Researcher: The target is a thioredoxin-like fold domain-containing protein from the Parcubacteria group, possibly just one domain of it.

Target sequence: MAVVLQEISVPGCVDCARFKKLWVEKLSKEFSDAQFEEISAIEPEGQELVARHGIMASPGIVINGELFSVGPVNEKALREKLKRSSNNE

Starting design, a 91-residue minibinder: GNEKEEKIKKEIKKIIEEVKKELGPSSAKSITITLAILDYVKKYLEGKRDKESVEKEKKEMREALKKVLSEKEIEKAEKIVDEKLEKILKN

The two are predicted to dock like this:
Amino acid sequence: MAVVLQEISVPGCVDCARFKKLWVEKLSKEFSDAQFEEISAIEPEGQELVARHGIMASPGIVINGELFSVGPVNEKALREKLKRSSNNE
Amino acid sequence: GNEKEEKIKKEIKKIIEEVKKELGPSSAKSITITLAILDYVKKYLEGKRDKESVEKEKKEMREALKKVLSEKEIEKAEKIVDEKLEKILKN
Repeated sequence: MAVVLQEISVPGCVDCARFKKLWVEKLSKEFSDAQFEEISAIEPEGQELVARHGIMASPGIVINGELFSVGPVNEKALREKLKRSSNNE
Repeated sequence: GNEKEEKIKKEIKKIIEEVKKELGPSSAKSITITLAILDYVKKYLEGKRDKESVEKEKKEMREALKKVLSEKEIEKAEKIVDEKLEKILKN
């Protein structure tokens, strides 16, 4: 089963850019079956996700519909979560 | 999308970026700040901009920002938003 990771971002967000680089350069290769979607909070879809999950800090990371984290992303914690999600079919 | 909508989105993005730059880095509150400014700027650019509506909409933005910003920070944000909106309308 494919993991779907949604990153909710905002304009001028340094931590969002840092996460996107981490994903593109490392995690997408390690978790090649995972799907990545970057969603801006200024777009209707992003606003809906912000409201649904109570996201107050950027980036918001939602994995398979479950809020994982907000704010600067912990690489170790994220990698561990992705491993569990990949194994839990 | 709509050429007018895309232009408005670009201007909103610039305003939000400037406000966050002046207030300093804080990802912990960035969503709330972004959405409060977005709501006000959209209403301003898309509306009639009569005095009563603008004052009401700006008050709503201030109340939203109060949840995460000090009065001084709100004053800075308002000043930037006002200046940028004024420039947009002149062009």

What is the site like?

Modeller: It is mostly loops. On the target, V10, P11 and G12 form one stretch, A41 to E43 another, and I55 to S58 a third, with helical Q47 and V50 nearby. The binder's first helix lies against target P11 and forms a salt bridge to E43, while its second covers the I55 to S58 loop. The structures are models, and every effect on binding is a prediction drawn from them.

Researcher: What does I31V do in the binder's second helix?

Modeller: It ranks higher and is carried forward. Valine gives up isoleucine's contact with target V10 but keeps V50, I55 through S58, and the backbone hydrogen bond to M56. Being a carbon smaller, it may fit this largely nonpolar patch more easily.

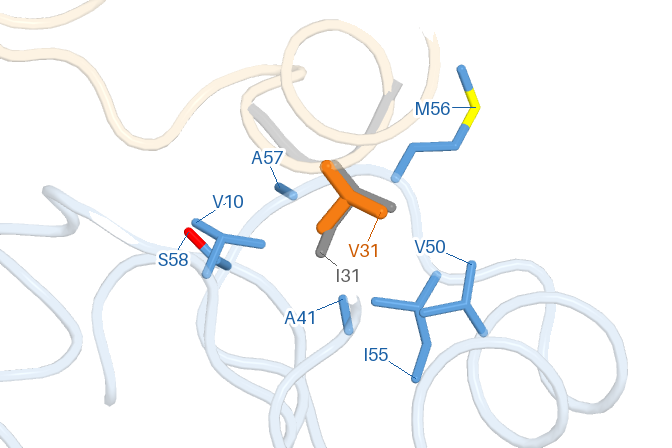
Binder change I31V among target V10, A41, V50 and I55 to S58, with the old side chain gray, the new one orange and the target blue. The close-ups each come from a single predicted structure, whose polar contacts are dashed; only those that persist from model to model count as bonds in the text.

Researcher: And V31W?

Modeller: Predicted binding is far weaker, so valine stays. The contacts from V50 to S58 give way to an uncertain placement of the binder. The large indole ring probably cannot fit where valine sits.

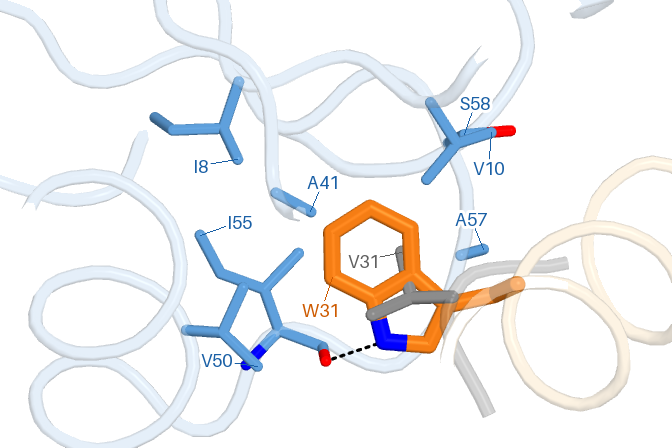
V31W with target I8, V10, A41, V50, I55, A57 and S58.

Researcher: What about K13E together with A28S?

Modeller: The pair scores above the best design so far, and both are kept. In the first helix, E13 lies against target P11 and I42 just as lysine does. In the second, S28 only grazes A57, like alanine. Reversing a charge could suit this acidic target's local surroundings or the binder's own helix, but the contacts show no cause, and neither change can be credited alone.

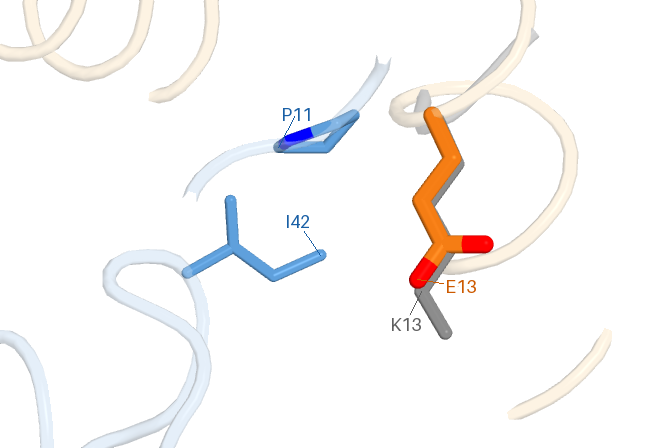
K13E beside target P11 and I42.

Researcher: How does I16A with V31L fare?

Modeller: It ranks far lower and is dropped. The binder has no reliable placement, so the new contacts cannot be read. Alanine may be too short to reach target P11 as I16 does, and leucine may be the wrong shape for valine's spot by V50 and M56. Either or both could be responsible.

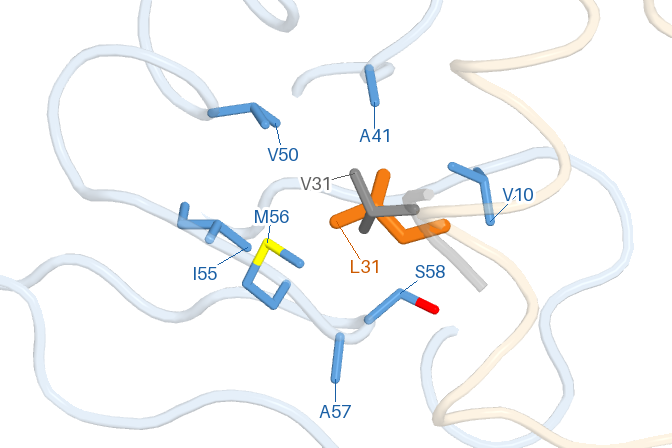
V31L amid target V10, A41, V50 and I55 to S58.

Researcher: What happens with K20M in the first helix?

Modeller: The calculation favors it, and it joins the design. Lysine's hydrogen bond to the backbone of target P11 is replaced by methionine resting against G12. Glycine leaves its backbone accessible, and an uncharged side chain may cover it at a lower cost in shed water. The gain comes even though binder V31 loses its I55 contact and its backbone bond to M56.

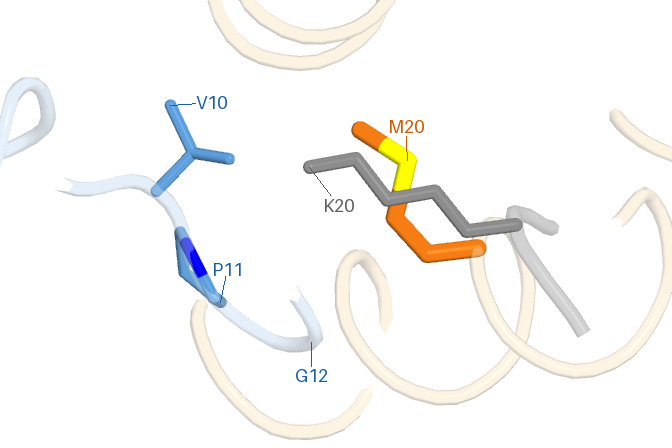
K20M near target V10, P11 and G12.

Researcher: And I16W?

Modeller: This variant scores far below the best design so far. Isoleucine sits against target P11, whereas tryptophan hardly meets it. Binder K9 also loses its packing with E43, though V31 regains its bond to M56. The bulky ring may displace the first helix.

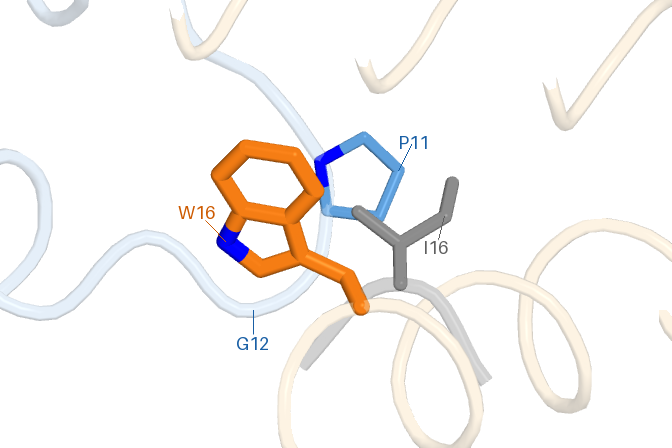
I16W by target P11 and G12, with the old binder superposed on the new pose.

Researcher: What about I16M?

Modeller: Predicted binding is weaker, so I16 remains. Methionine still meets target P11, and binder V31 recovers its I55 contact and M56 bond, so the contacts don't explain the drop. Isoleucine's compact, branched shape may support the proline ring better than a flexible chain.

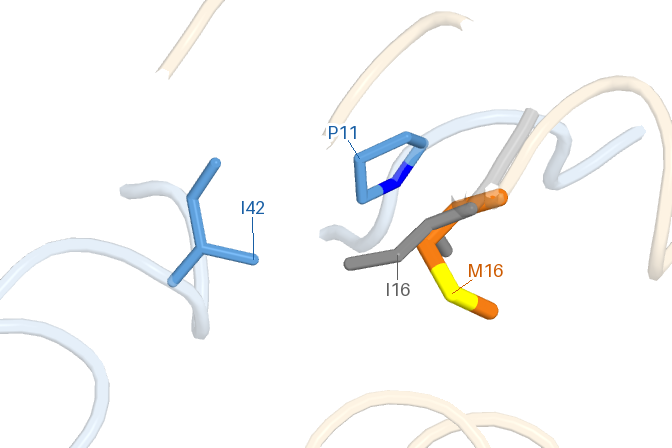
I16M with target P11 and I42.

Researcher: What does L35F do in the second helix?

Modeller: The ranking is about the same, and leucine stays. Phenylalanine settles against target A41, Q47 and V50, which leucine only brushes. Binder E17 also reaches G12, but V31 loses V50, so the gains and the loss may offset each other.

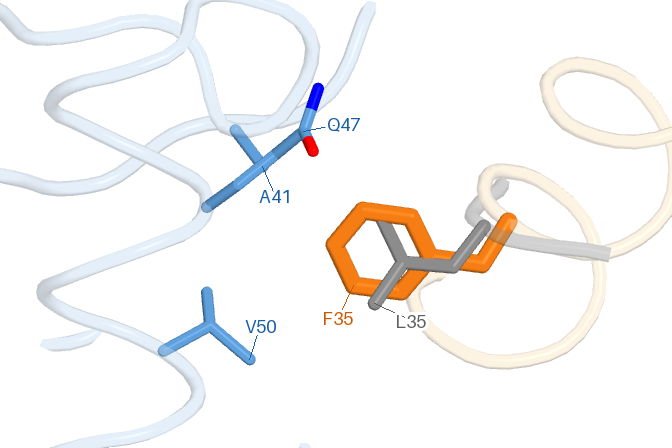
L35F facing target A41, Q47 and V50.

Researcher: And E17L with S28I?

Modeller: Together they are computed to be unfavorable, and neither is kept. L17 touches target P11 as glutamate does, I28 skims M56 and A57 as serine does, and binder V31 regains I55. Both add nonpolar surface without finding new partners, which may be a cost, but their effects cannot be separated.

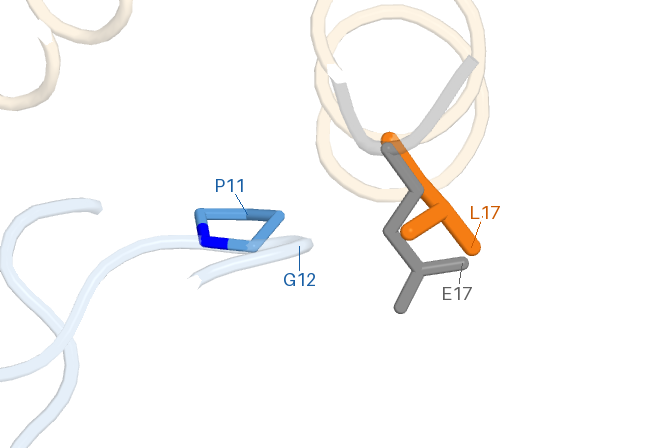
E17L next to target P11 and G12.

Researcher: How about S28R?

Modeller: It scores about level, so serine remains. Arginine grazes only target A57, where serine also grazes M56. Binder K29 and S30 pick up M56 and E17 picks up G12, while S27 loses a backbone hydrogen bond to S58. Position 28 seems peripheral enough to accommodate a long, charged side chain.

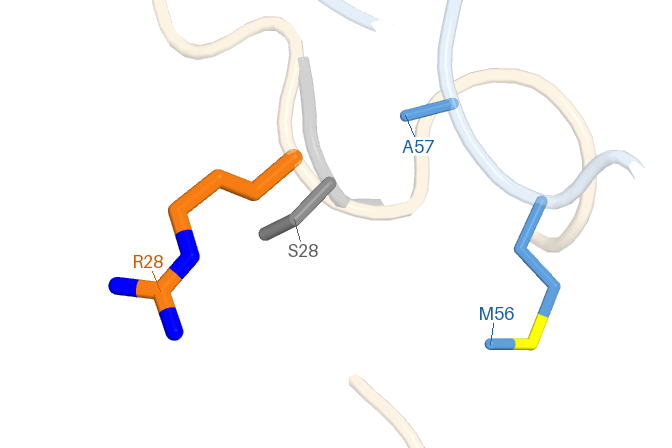
S28R beside target M56 and A57.

Researcher: What does L35A do?

Modeller: The calculation disfavors it, and it is set aside. Leucine's light touch on target A41, Q47 and V50 disappears, and binder V31 loses V50. That last loss also occurs with L35F at no net cost, so I infer that position 35 needs some bulk to fill the space.

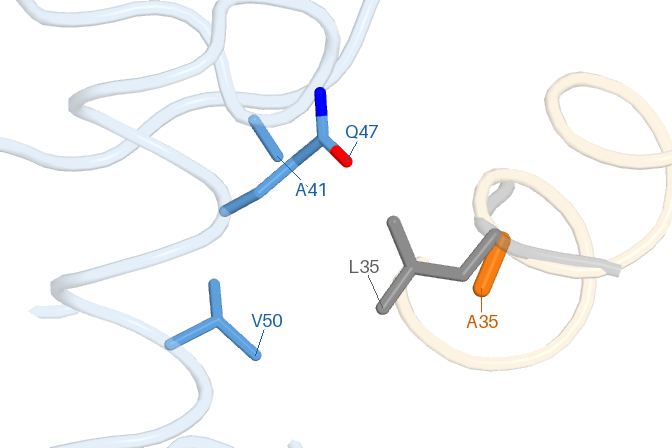
L35A opposite target A41, Q47 and V50.

Researcher: And S30Q, also in the second helix?

Modeller: Predicted binding is stronger, and the change is carried forward. Serine hydrogen-bonds to both the backbone and side chain of target S58. Glutamine keeps only the side-chain bond, and binder V31 loses its S58 contact. The contacts alone don't account for the gain, though glutamine's longer reach or greater helix preference could help.

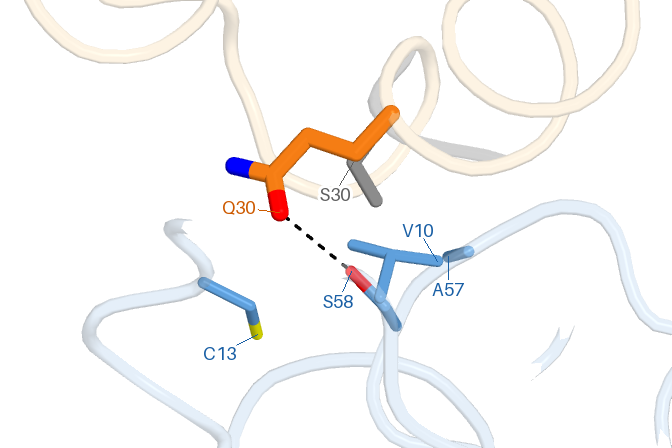
S30Q among target V10, C13, A57 and S58.

Researcher: What about E3P with V41A?

Modeller: The calculation is essentially indifferent, and neither is adopted. Binder positions 3 and 41, in the first and second helices, have no lasting hold on the target before or after, although E13 loses I42. Proline can disrupt a helix, but is probably tolerated so near its start.

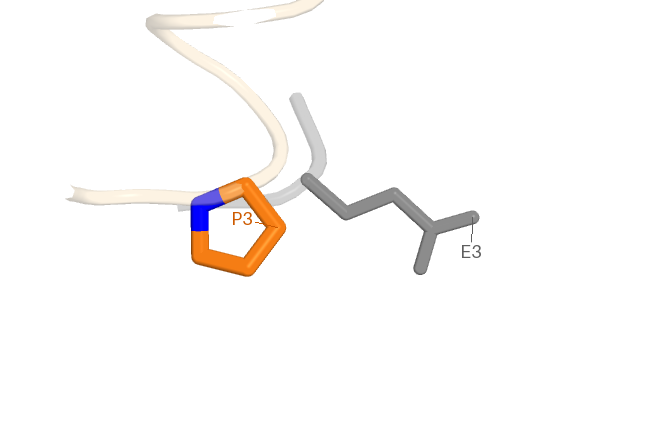
E3P, with no target residue close enough to draw.

Researcher: And K9R with S27G?

Modeller: That variant ranks lower and is dropped. Arginine lies against target I42 and E43 but lacks lysine's salt bridge to E43. Glycine loses serine's backbone bond to S58 and merely skims M56 to S58, perhaps because it loosens the second helix. Binder E13 also loses I42. Either lost polar link could matter, and the pair doesn't tell us which.

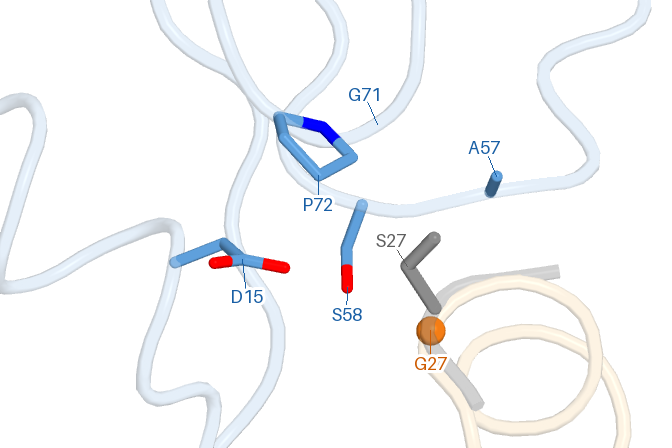
S27G with target D15, A57, S58, G71 and P72.

Researcher: What does D39A do?

Modeller: Predicted binding is about unchanged, so aspartate stays. Neither residue at this second-helix position engages the target consistently, so removing the charge appears to matter little.

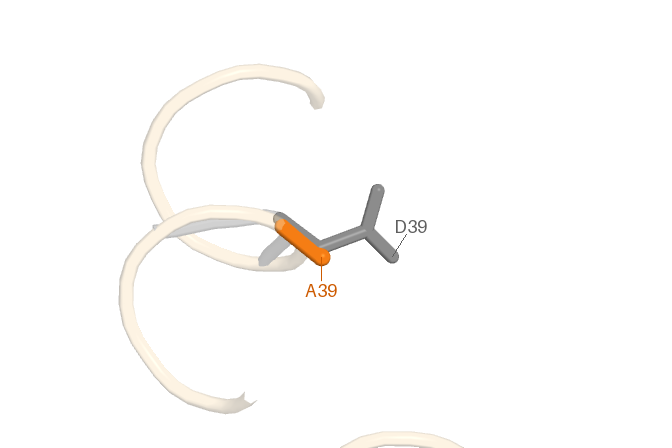
D39A, with no target residue in drawing range.

Researcher: And A64M in the third helix?

Modeller: It ranks about even and is not kept. Alanine is off the interface, and the longer methionine finds no stable target partner either.

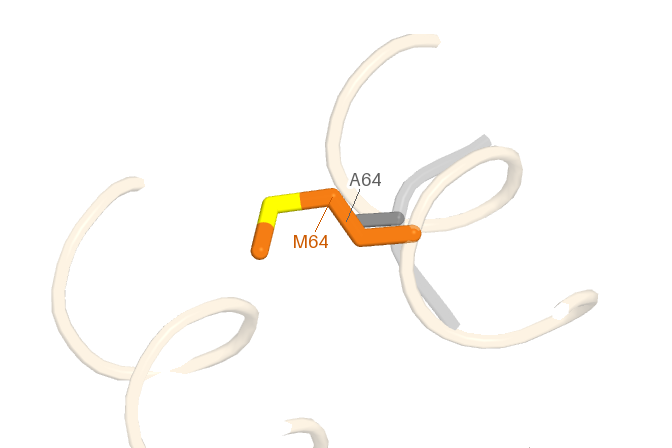
A64M, too far from the target for any of its residues to appear.

Researcher: How does E17W fare?

Modeller: It scores much the same, and glutamate remains. Tryptophan keeps the contact with target P11 and adds G12. Position 17 seems to have room for a ring that position 16 does not, but covering more of the loop brings no computed benefit.

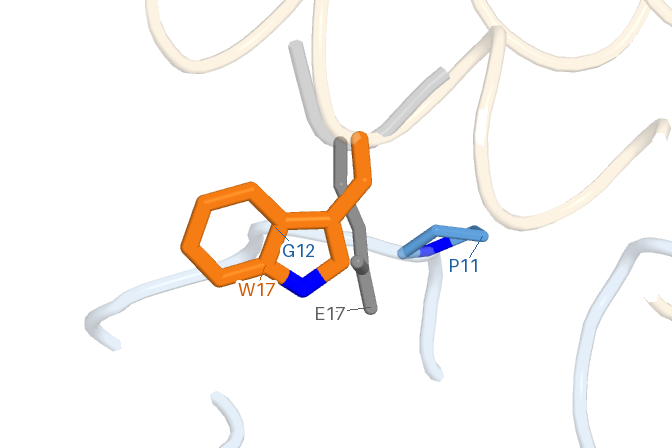
E17W alongside target P11 and G12.

Researcher: What about E83D in the fourth helix?

Modeller: The ranking hardly moves, so it is not adopted. The change shortens an acidic side chain, and neither form holds on to the target. Binder V31 regains S58, with no evident effect.

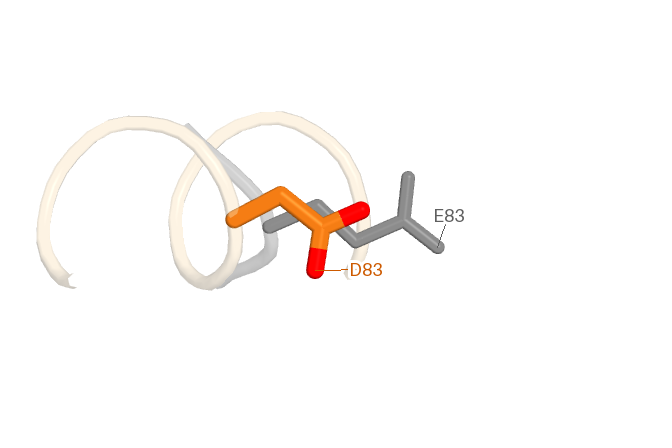
E83D, with no target residue near enough to show.

Researcher: Which design comes out best overall?

Modeller: The one carrying K13E, A28S, K20M, S30Q and I31V. It ranks far higher than the start, and its interface is predicted with confidence.

Final design: GNEKEEKIKKEIEKIIEEVMKELGPSSSKQVTITLAILDYVKKYLEGKRDKESVEKEKKEMREALKKVLSEKEIEKAEKIVDEKLEKILKN

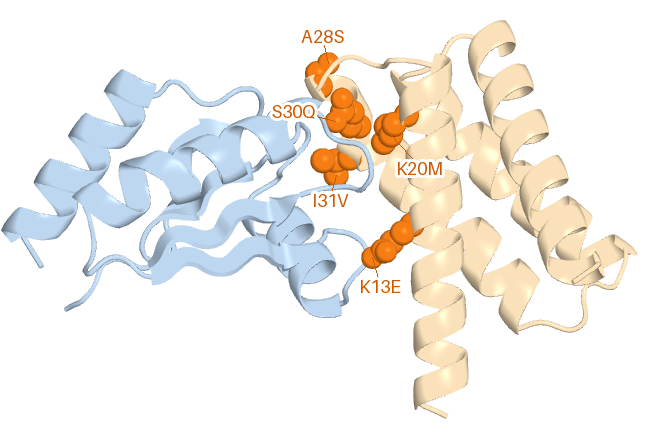
The whole final complex, with the target pale blue, the binder pale orange and side chains that differ from the start as orange spheres.

Researcher: So what does this target want from a binder?

Modeller: The predictions favor two helices presenting closely sized side chains to its loops. On the first, that means compact, branched I16 against target P11 and uncharged M20 over G12, flanked by E13 and the more tolerant position 17. K9 supplies a salt bridge to target E43.

On the second, they favor small, nonpolar V31 against target V50, M56 and A57, polar Q30 bonding to S58, and leucine or phenylalanine at 35. S27 adds a backbone bond to S58, while T34 meets V10 and L38 meets I42 and Q47, though those last two binder positions are untested.

The predictions argue against tryptophan at 16 or 31, methionine at 16 and alanine at 35. I16A with V31L, E17L with S28I, and K9R with S27G are disfavored as pairs. The changes away from the interface make little difference, and extra contacts alone do not reliably strengthen predicted binding.